# Mutation Workshop: A Minibinder for a CTA2 Subfamily 1 Protein

The most distinctive residue of this binding site is a tryptophan: large, flat and mostly greasy, it offers a binder a broad surface to cover. It belongs to the target, a CTA2 subfamily 1 protein from Sebaldella. The binder is a small three-helix protein.

Target sequence: MLENIKSKKITGKKIRTNNNKIDEIISLWKEVPTLGLSGDIYAVYYNYESDFNGDFDFLIGSENSALKDFADIKEGKYMIWTADSQDAVGSAWQKIWNTELDRAYESDFEVYSQDGSIKIFIGIK

Starting design: SFDELFAEAIRTLKEIKEADPEEAEELLEEAEELMKEMAKDYPEEFQPVAGHMHLLLEILKEKFQ

Computed backbone of the complex, before any changes:
Amino acid sequence: MLENIKSKKITGKKIRTNNNKIDEIISLWKEVPTLGLSGDIYAVYYNYESDFNGDFDFLIGSENSALKDFADIKEGKYMIWTADSQDAVGSAWQKIWNTELDRAYESDFEVYSQDGSIKIFIGIK
Amino acid sequence: SFDELFAEAIRTLKEIKEADPEEAEELLEEAEELMKEMAKDYPEEFQPVAGHMHLLLEILKEKFQ
């Protein structure tokens, strides 16, 4: 599903990583219960060096956290995938990677809503 | 503890990257068993990491197909 998304600032904890270091992404997720986040939880991929092969910043946060690191979700067009649970997030990413998309590589994000819904937003040109 | 199982699972997944195909098959099975144990014994603690662990496992499995 395609939508236009307004810009949004998320505050949280940031790491610099890449897709050969998914263990670092997993380790940040393990820390999340200690971060004091409330409301919808955002996971943001941004400041891409290049494309999915390069380094990027990865942040987990919320709209209202007092944490110091920031991610700016860029205004633009996004293709949206839904996962029914956290167990399905991996299969959703596999679908995304097997889909031919003209990705912008500016900001991509996941939203973990309080109602249990999970959406993955992929920025497109 | 969950922390001990998590650390062992992460170490195992990282070792697969450097493994030969026969060693990788054994390490993949070990990682799957650790993930099953975490899901069974520590469901609340495992939930935030489960999706990305499954993703990493699937990426590593494709490397050795």

That tryptophan is W97 of the target. In the starting design, binder residues L55 and I59 on helix 3 cover it. Nearby, the target's I22, I26 and W29 form a greasy patch, met by I10 and F6 on helix 1 and by V49, H52, M53 and L56 on helix 3. Charge frames the patch: the binder's D3 pairs with the target's K30, and its K17 with the target's D23.

Every effect below rests on an interface score from a structure prediction model; structures and outcomes are computed, not measured, and real binding is unknown. Each design mutates the best design so far, and replaces it only if it scores higher.

## P48E, L56P, E58D, E62Q

Problem: What happens when helix 3 takes a glutamate at 48, a proline at 56, and altered polar residues at 58 and 62?

Solution: The design is far inferior by the score, and the model finds no reliable placement for it. Before, L56 covers the target's I22 and I26, E58 rests on Q94, P48 lightly meets W29 and Q86, and E62 grazes Q94. A likely factor is that proline offers less greasy surface than leucine, but the four mutations are not separated.

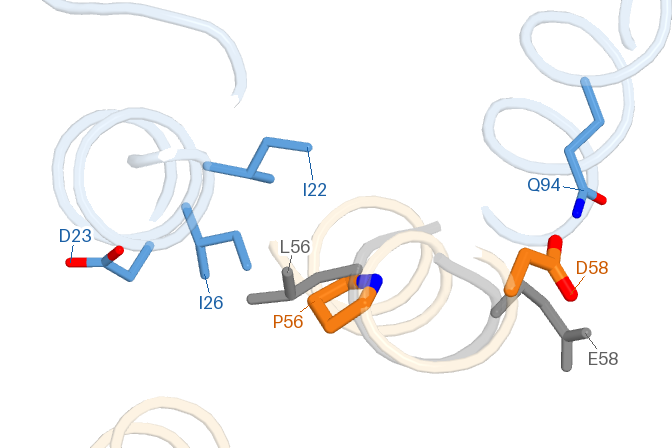
Binder mutations L56P and E58D laid onto the earlier design's pose, near target residues I22, D23, I26 and Q94; old side chains are gray, new ones orange and target residues blue. Dashes in these pictures mark polar contacts in a single prediction; the text counts only contacts that most of the models share.

## I10R, K14Y, L56F, E58S

Problem: Can helix 1 take an arginine at 10 and a tyrosine at 14 while helix 3 takes a phenylalanine at 56 and a serine at 58?

Solution: This combination underperforms in silico, and its docking is uncertain. It replaces I10 on the target's I26, K14 on D23, L56 on I22 and I26, and E58 on Q94. Arginine's charge probably suits greasy I26 poorly, though any of the four could be responsible.

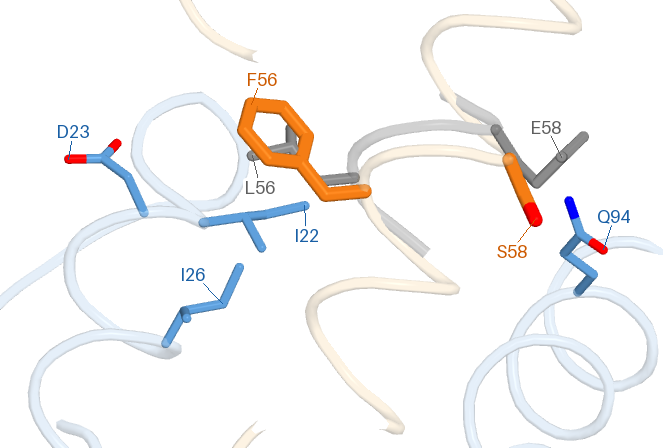
Binder mutations L56F and E58S near target residues I22, D23, I26 and Q94.

## Q47K

Problem: At the start of helix 3, what does swapping a neutral glutamine for a charged lysine do?

Solution: The mutation is predicted to be advantageous, and K47 is carried forward. Both the old and the new side chain rest against the target's Q86, so the contacts do not explain the gain. As the only mutation, it does earn the credit.

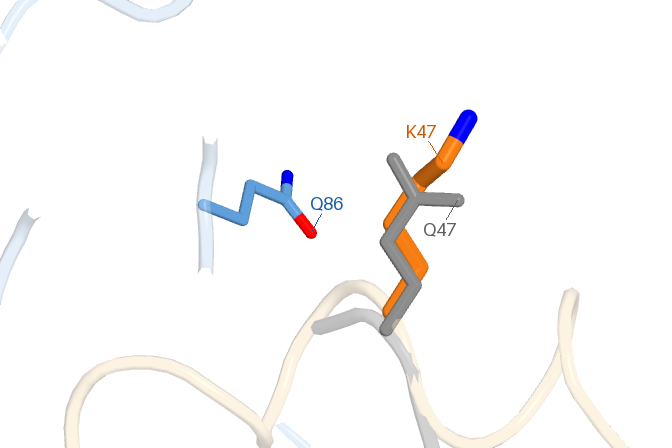
Binder mutation Q47K beside target residue Q86.

## K14L, E58I, I59D, E62F

Problem: Three polar positions turn greasy and one greasy position turns acidic. Does the exchange pay?

Solution: It is predicted to bind much more weakly, with no dependable pose. K14 had rested on the target's D23 and I59 on W97, while E58 and E62 only brushed Q94. Placing an acid against W97 plausibly hurts, but the mutations arrive together.

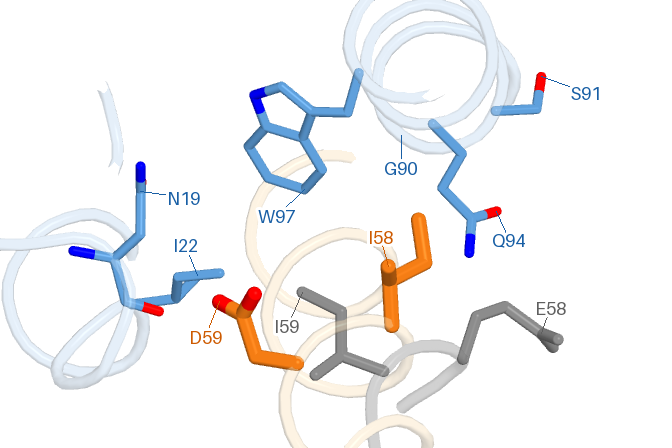
Binder mutations E58I and I59D laid onto the earlier design's pose, near target residues N19, I22, G90, S91, Q94 and W97.

## M53L, E62W

Problem: Helix 3 exchanges one greasy side chain for another at 53 and gains a bulky aromatic at 62. How does it fare?

Solution: The pair is predicted to be severely damaging, and the complex is no longer modelled with confidence. M53 had sat on the target's I26, and E62 had skimmed Q94. Leucine is as greasy as methionine, so the old contacts leave the size of the loss unexplained.

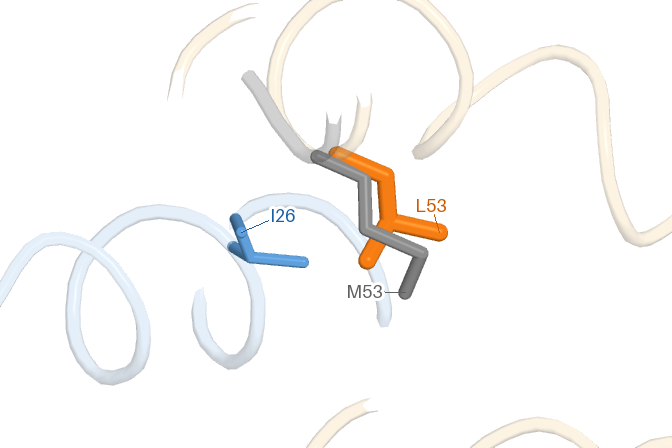
Binder mutation M53L near target residue I26.

## H54I

Problem: What if the histidine at 54, on helix 3, becomes a purely greasy isoleucine?

Solution: By the score, this single mutation is far inferior, and the binder's position becomes unclear. H54 makes only slight contact with the target's D87. Isoleucine has no polar group to offer that acid, which may matter, although so light a contact hardly accounts for so large a drop.

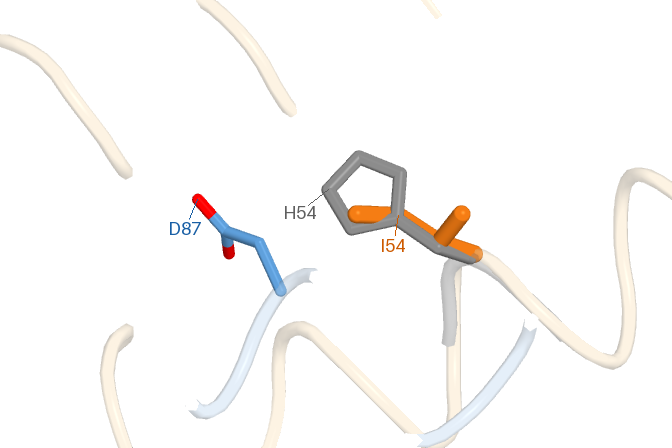
Binder mutation H54I laid onto the earlier design's pose, near target residue D87.

## T12I, K47Q

Problem: Does the design hold up if position 47 returns to glutamine and T12, on helix 1, becomes isoleucine?

Solution: It underperforms heavily in silico, without a trustworthy pose. K47 had rested on the target's Q86; T12 had no lasting contact with the target. Lysine already outscored glutamine here on its own, but by less than this fall, so T12I may add harm that the contacts do not explain.

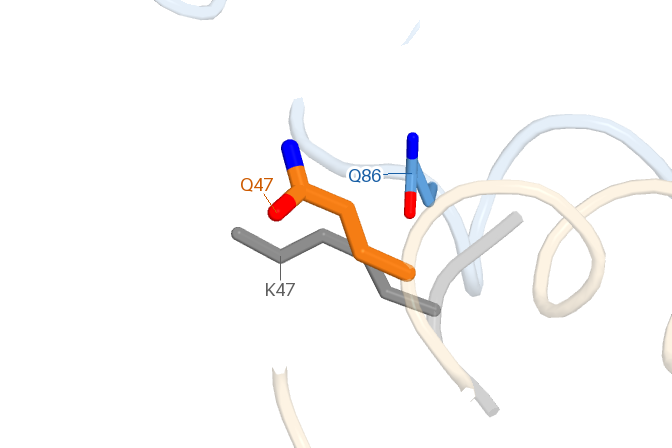
Binder mutation K47Q near target residue Q86.

## H52A

Problem: H52 lies mid-interface on helix 3. Can it be trimmed to alanine?

Solution: Alone, the mutation is predicted to be highly damaging, and the predicted complex loses its certainty. The histidine had covered the target's I25, I26 and W29. Alanine is much smaller and lacks the aromatic ring, so it probably leaves part of that patch uncovered.

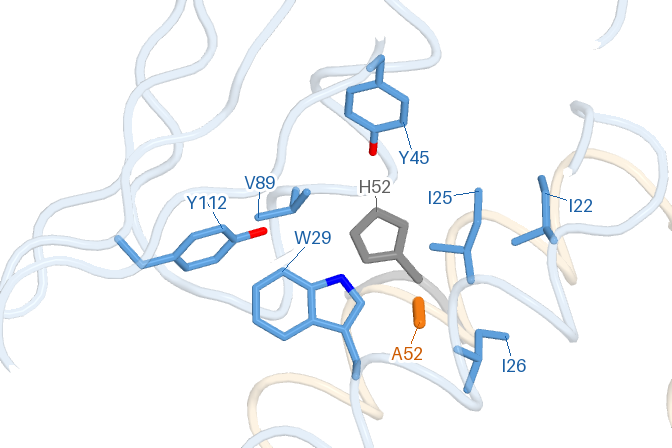
Binder mutation H52A laid onto the earlier design's pose, near target residues I22, I25, I26, W29, Y45, V89 and Y112.

## G51P, H52A, E58D, I59L

Problem: The same H52A returns, now joined on helix 3 by a proline at 51, a shorter acid at 58 and a leucine at 59. Does the company matter?

Solution: This design is predicted to bind more tightly and becomes the best design so far. P51 now rests on the target's Q86 and V89, where G51 only grazed Q86, D87 and G90. L59 covers Q94 as well as W97, and K47's backbone gains a hydrogen bond to Q86. A52 keeps only I26, D58 still just brushes Q94, I10 leaves D23 and L55 leaves Q94. The added greasy contacts may offset the lost histidine, but no single mutation can claim the gain.

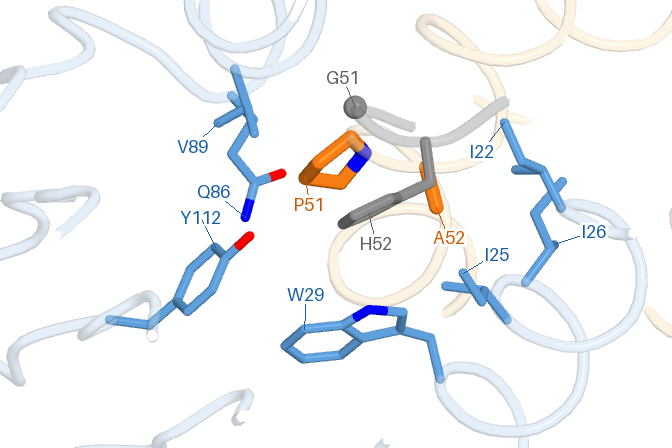
Binder mutations H52A and G51P near target residues I22, I25, I26, W29, Q86, V89 and Y112.

## F2M, K17S, A50G, E62S

Problem: Can both helices be pared back at once, with smaller or more flexible residues at 2, 17, 50 and 62?

Solution: The result is far inferior by the score, and no firm pose emerges. F2 had rested on the target's K30, while A50 and E62 had touched Q86 and Q94 lightly. K17's side chain had bonded to the backbone of N20 and formed a salt bridge with D23. Uncharged serine cannot replace that bridge, a probable but unisolated cause.

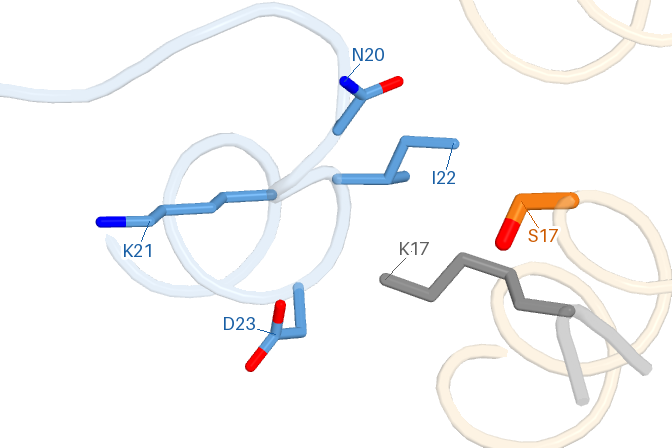
Binder mutation K17S near target residues N20, K21, I22 and D23.

## F6A, L55H

Problem: What follows when helix 1 loses a phenylalanine and helix 3 swaps a leucine for histidine?

Solution: The design is predicted to bind far more weakly, and its placement cannot be relied on. F6 had covered the target's I26 and K30; L55 had covered I22, G90 and W97. Both mutations give up greasy surface, which likely contributes, in shares unknown.

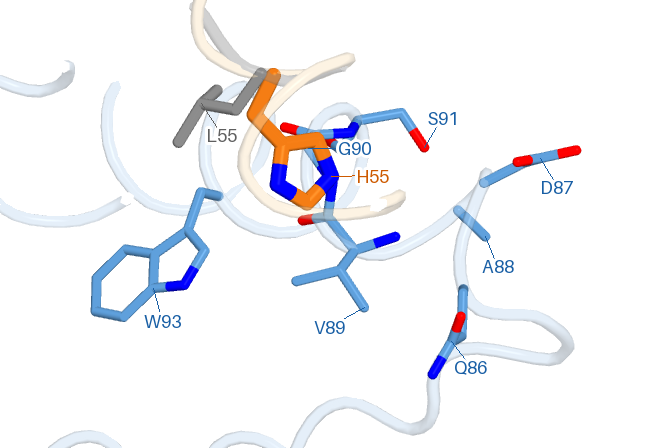
Binder mutation L55H laid onto the earlier design's pose, near target residues Q86, D87, A88, V89, G90, S91 and W93.

## P51S

Problem: Would serine serve as well as the proline now at 51?

Solution: No: this lone mutation is predicted to be severely damaging, and the model loses confidence in the complex. P51 had rested on the target's Q86 and V89. Serine's polar group may sit badly beside greasy V89, though that seems a small reason for a large loss.

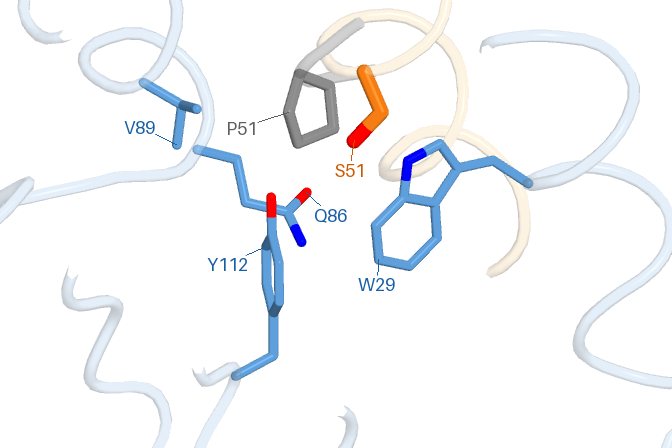
Binder mutation P51S laid onto the earlier design's pose, near target residues W29, Q86, V89 and Y112.

## I10L, A50S

Problem: Helix 1 trades isoleucine for its isomer leucine, and helix 3 gains a small hydroxyl at 50. What changes?

Solution: The pair outperforms the best design so far in silico and takes its place. L10 touches the target's D23 as well as I26, where I10 reached I26 alone. S50 lightly meets Q86 and D87, where A50 met only Q86; V49 lets go of I26. Serine's polarity plausibly suits D87, but the gain belongs to the pair.

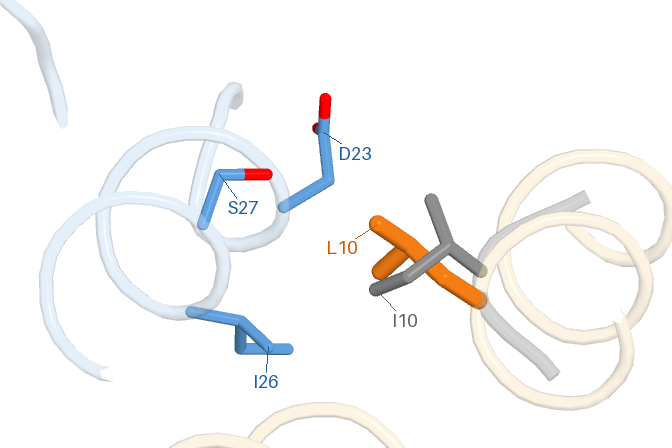
Binder mutation I10L near target residues D23, I26 and S27.

## P51G, E62Q

Problem: Position 51 goes back to its original glycine while E62 becomes a neutral glutamine. Is anything gained?

Solution: Yes, the design is superior by the score and is carried forward. Q62 forms a hydrogen bond with the target's Q94, which E62 had only brushed. G51 gives up V89 for slight contact with Q86, D87 and G90. Elsewhere, P48's backbone bonds to Q86 and H54 settles on D87. These new polar contacts may outweigh the lost proline surface, but the two mutations are not separated.

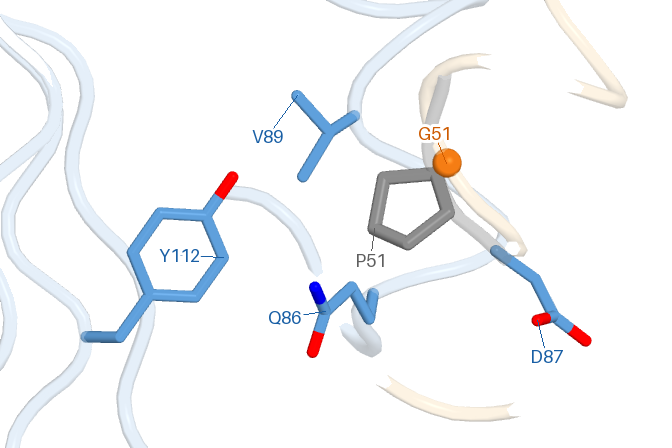
Binder mutation P51G near target residues Q86, D87, V89 and Y112.

## K40R, H54I

Problem: H54I is tried again, this time with a like-charged swap at K40 on helix 2. Does the new background rescue it?

Solution: The design is predicted to be strongly damaging, again without a clear pose. H54 had rested on the target's D87, while K40 had no stable contact with the target. H54I also failed alone, so losing a polar partner for D87 is the likelier cause.

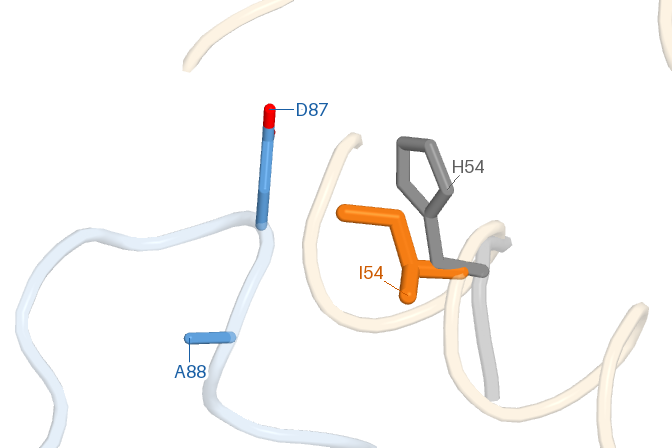
Binder mutation H54I laid onto the earlier design's pose, near target residues D87 and A88.

## G51P, H54I

Problem: Could proline at 51, part of an earlier best design, make isoleucine at 54 acceptable?

Solution: It underperforms by a wide margin in silico, and the pose is unconvincing. G51 had lightly met the target's Q86, D87 and G90, and H54 had covered D87. Isoleucine's lack of polarity beside D87 again fits the result, though proline's share is unknown.

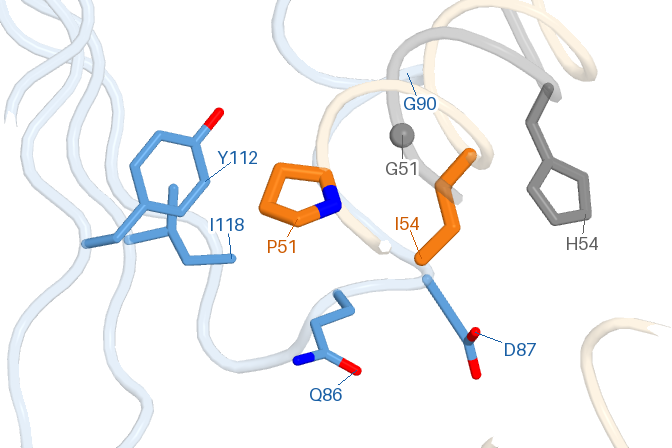
Binder mutations G51P and H54I near target residues Q86, D87, G90, Y112 and I118.

## D3K, L10I, K47S, L55V

Problem: How does the interface respond to a reversed charge at 3, the original isoleucine at 10, a serine at 47 and a shorter greasy residue at 55?

Solution: It is predicted to bind much more weakly, with no settled arrangement. D3 had paired with the target's K30, L10 had met D23 and I26, and K47 had held Q86 through both its side chain and a backbone hydrogen bond. L55 had covered I22, G90, Q94 and W97. Lysine facing K30 sets like charges together, a probable but unproven contributor.

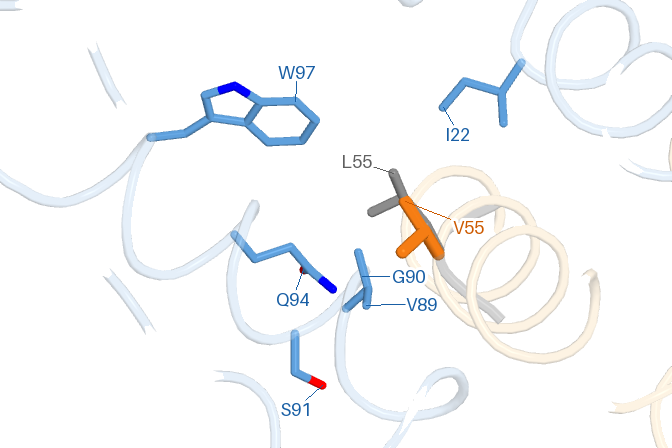
Binder mutation L55V laid onto the earlier design's pose, near target residues I22, V89, G90, S91, Q94 and W97.

## L55A, L59E

Problem: Both leucines that cover W97 are changed, one to alanine and one to glutamate. What remains?

Solution: The design is far inferior by the score. A55 merely brushes the target's G90, where L55 had also covered I22, Q94 and W97. E59 still rests on W97. P48 reaches P33, A52 reaches W29 and D58 reaches G90, but the hydrogen bonds from P48's backbone to Q86 and from Q62 to Q94 vanish. Alanine's small size probably costs greasy coverage, with glutamate's part unresolved.

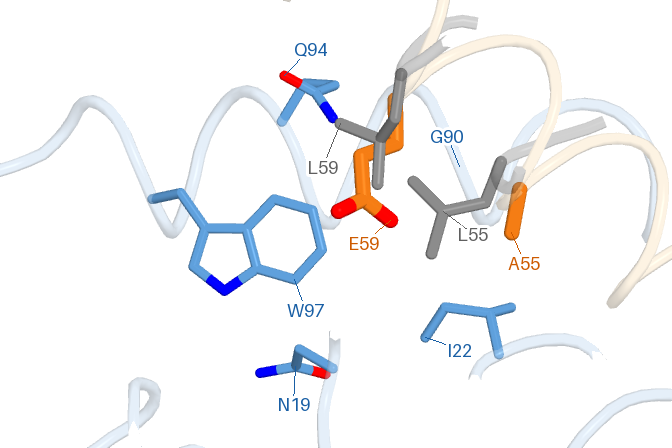
Binder mutations L55A and L59E near target residues N19, I22, G90, Q94 and W97.

## F6W, M53L

Problem: Does a larger aromatic at 6 help, when paired with leucine at 53?

Solution: The pair is predicted to be severely damaging, and the model cannot place the binder securely. F6 had covered the target's I26 and K30, and M53 had covered I26. Tryptophan may be too large for the space phenylalanine fills, but M53L comes with it and the cause stays open.

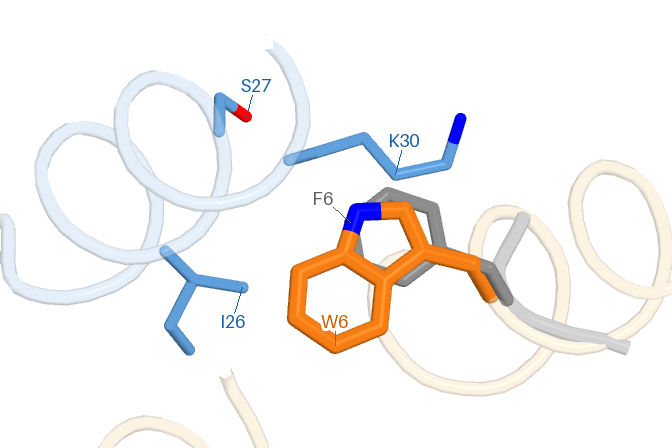
Binder mutation F6W laid onto the earlier design's pose, near target residues I26, S27 and K30.

## The Overall Best Design

The best design overall is the one made by P51G and E62Q. It differs from the start by I10L, Q47K, A50S, H52A, E58D, I59L and E62Q, and is predicted to bind far more tightly, with a confidently modelled interface.

Final design: SFDELFAEALRTLKEIKEADPEEAEELLEEAEELMKEMAKDYPEEFKPVSGAMHLLLDLLKQKFQ

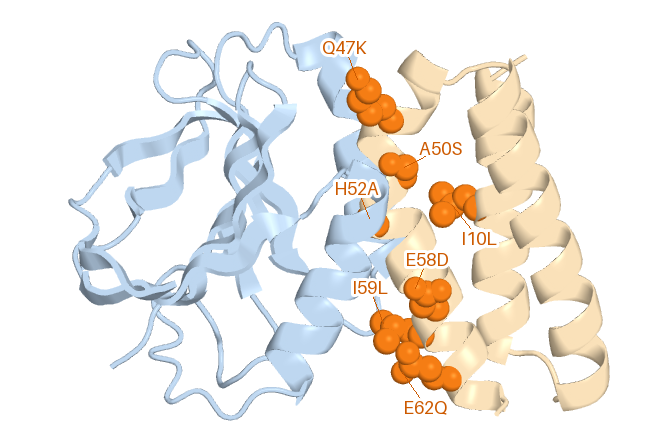
The whole final complex, with the target in pale blue, the binder in pale orange and the side chains that differ from the start shown as orange spheres.

## What This Target Wants from a Binder

The predictions favor a greasy core on two helices. On helix 1, F6 and L10 cover the target's I26; on helix 3, M53 and L56 do the same, while L55 and L59 cover W97. Leucine suits 55 and 59, and designs with an acid at 59 or a smaller or polar residue at 55 all fall far behind, though always with other mutations present. M53L loses both times, also in company.

Around that core, the predictions favor matched charge and polarity: D3 for the target's K30, K17 for D23 and the backbone of N20, S50 for D87, and Q62 for Q94. Histidine at 54, beside D87, has the firmest support, since isoleucine fails there alone and in two pairings. Lysine at 47 beats glutamine by itself.

Some positions depend on context. Alanine at 52 fails alone yet belongs to the best design. At 51, glycine and proline each appear in improved designs, while serine fails in place of proline. The predictions therefore favor keeping the greasy core and its charged partners, avoiding acids against W97, and testing mutations singly before crediting any of them.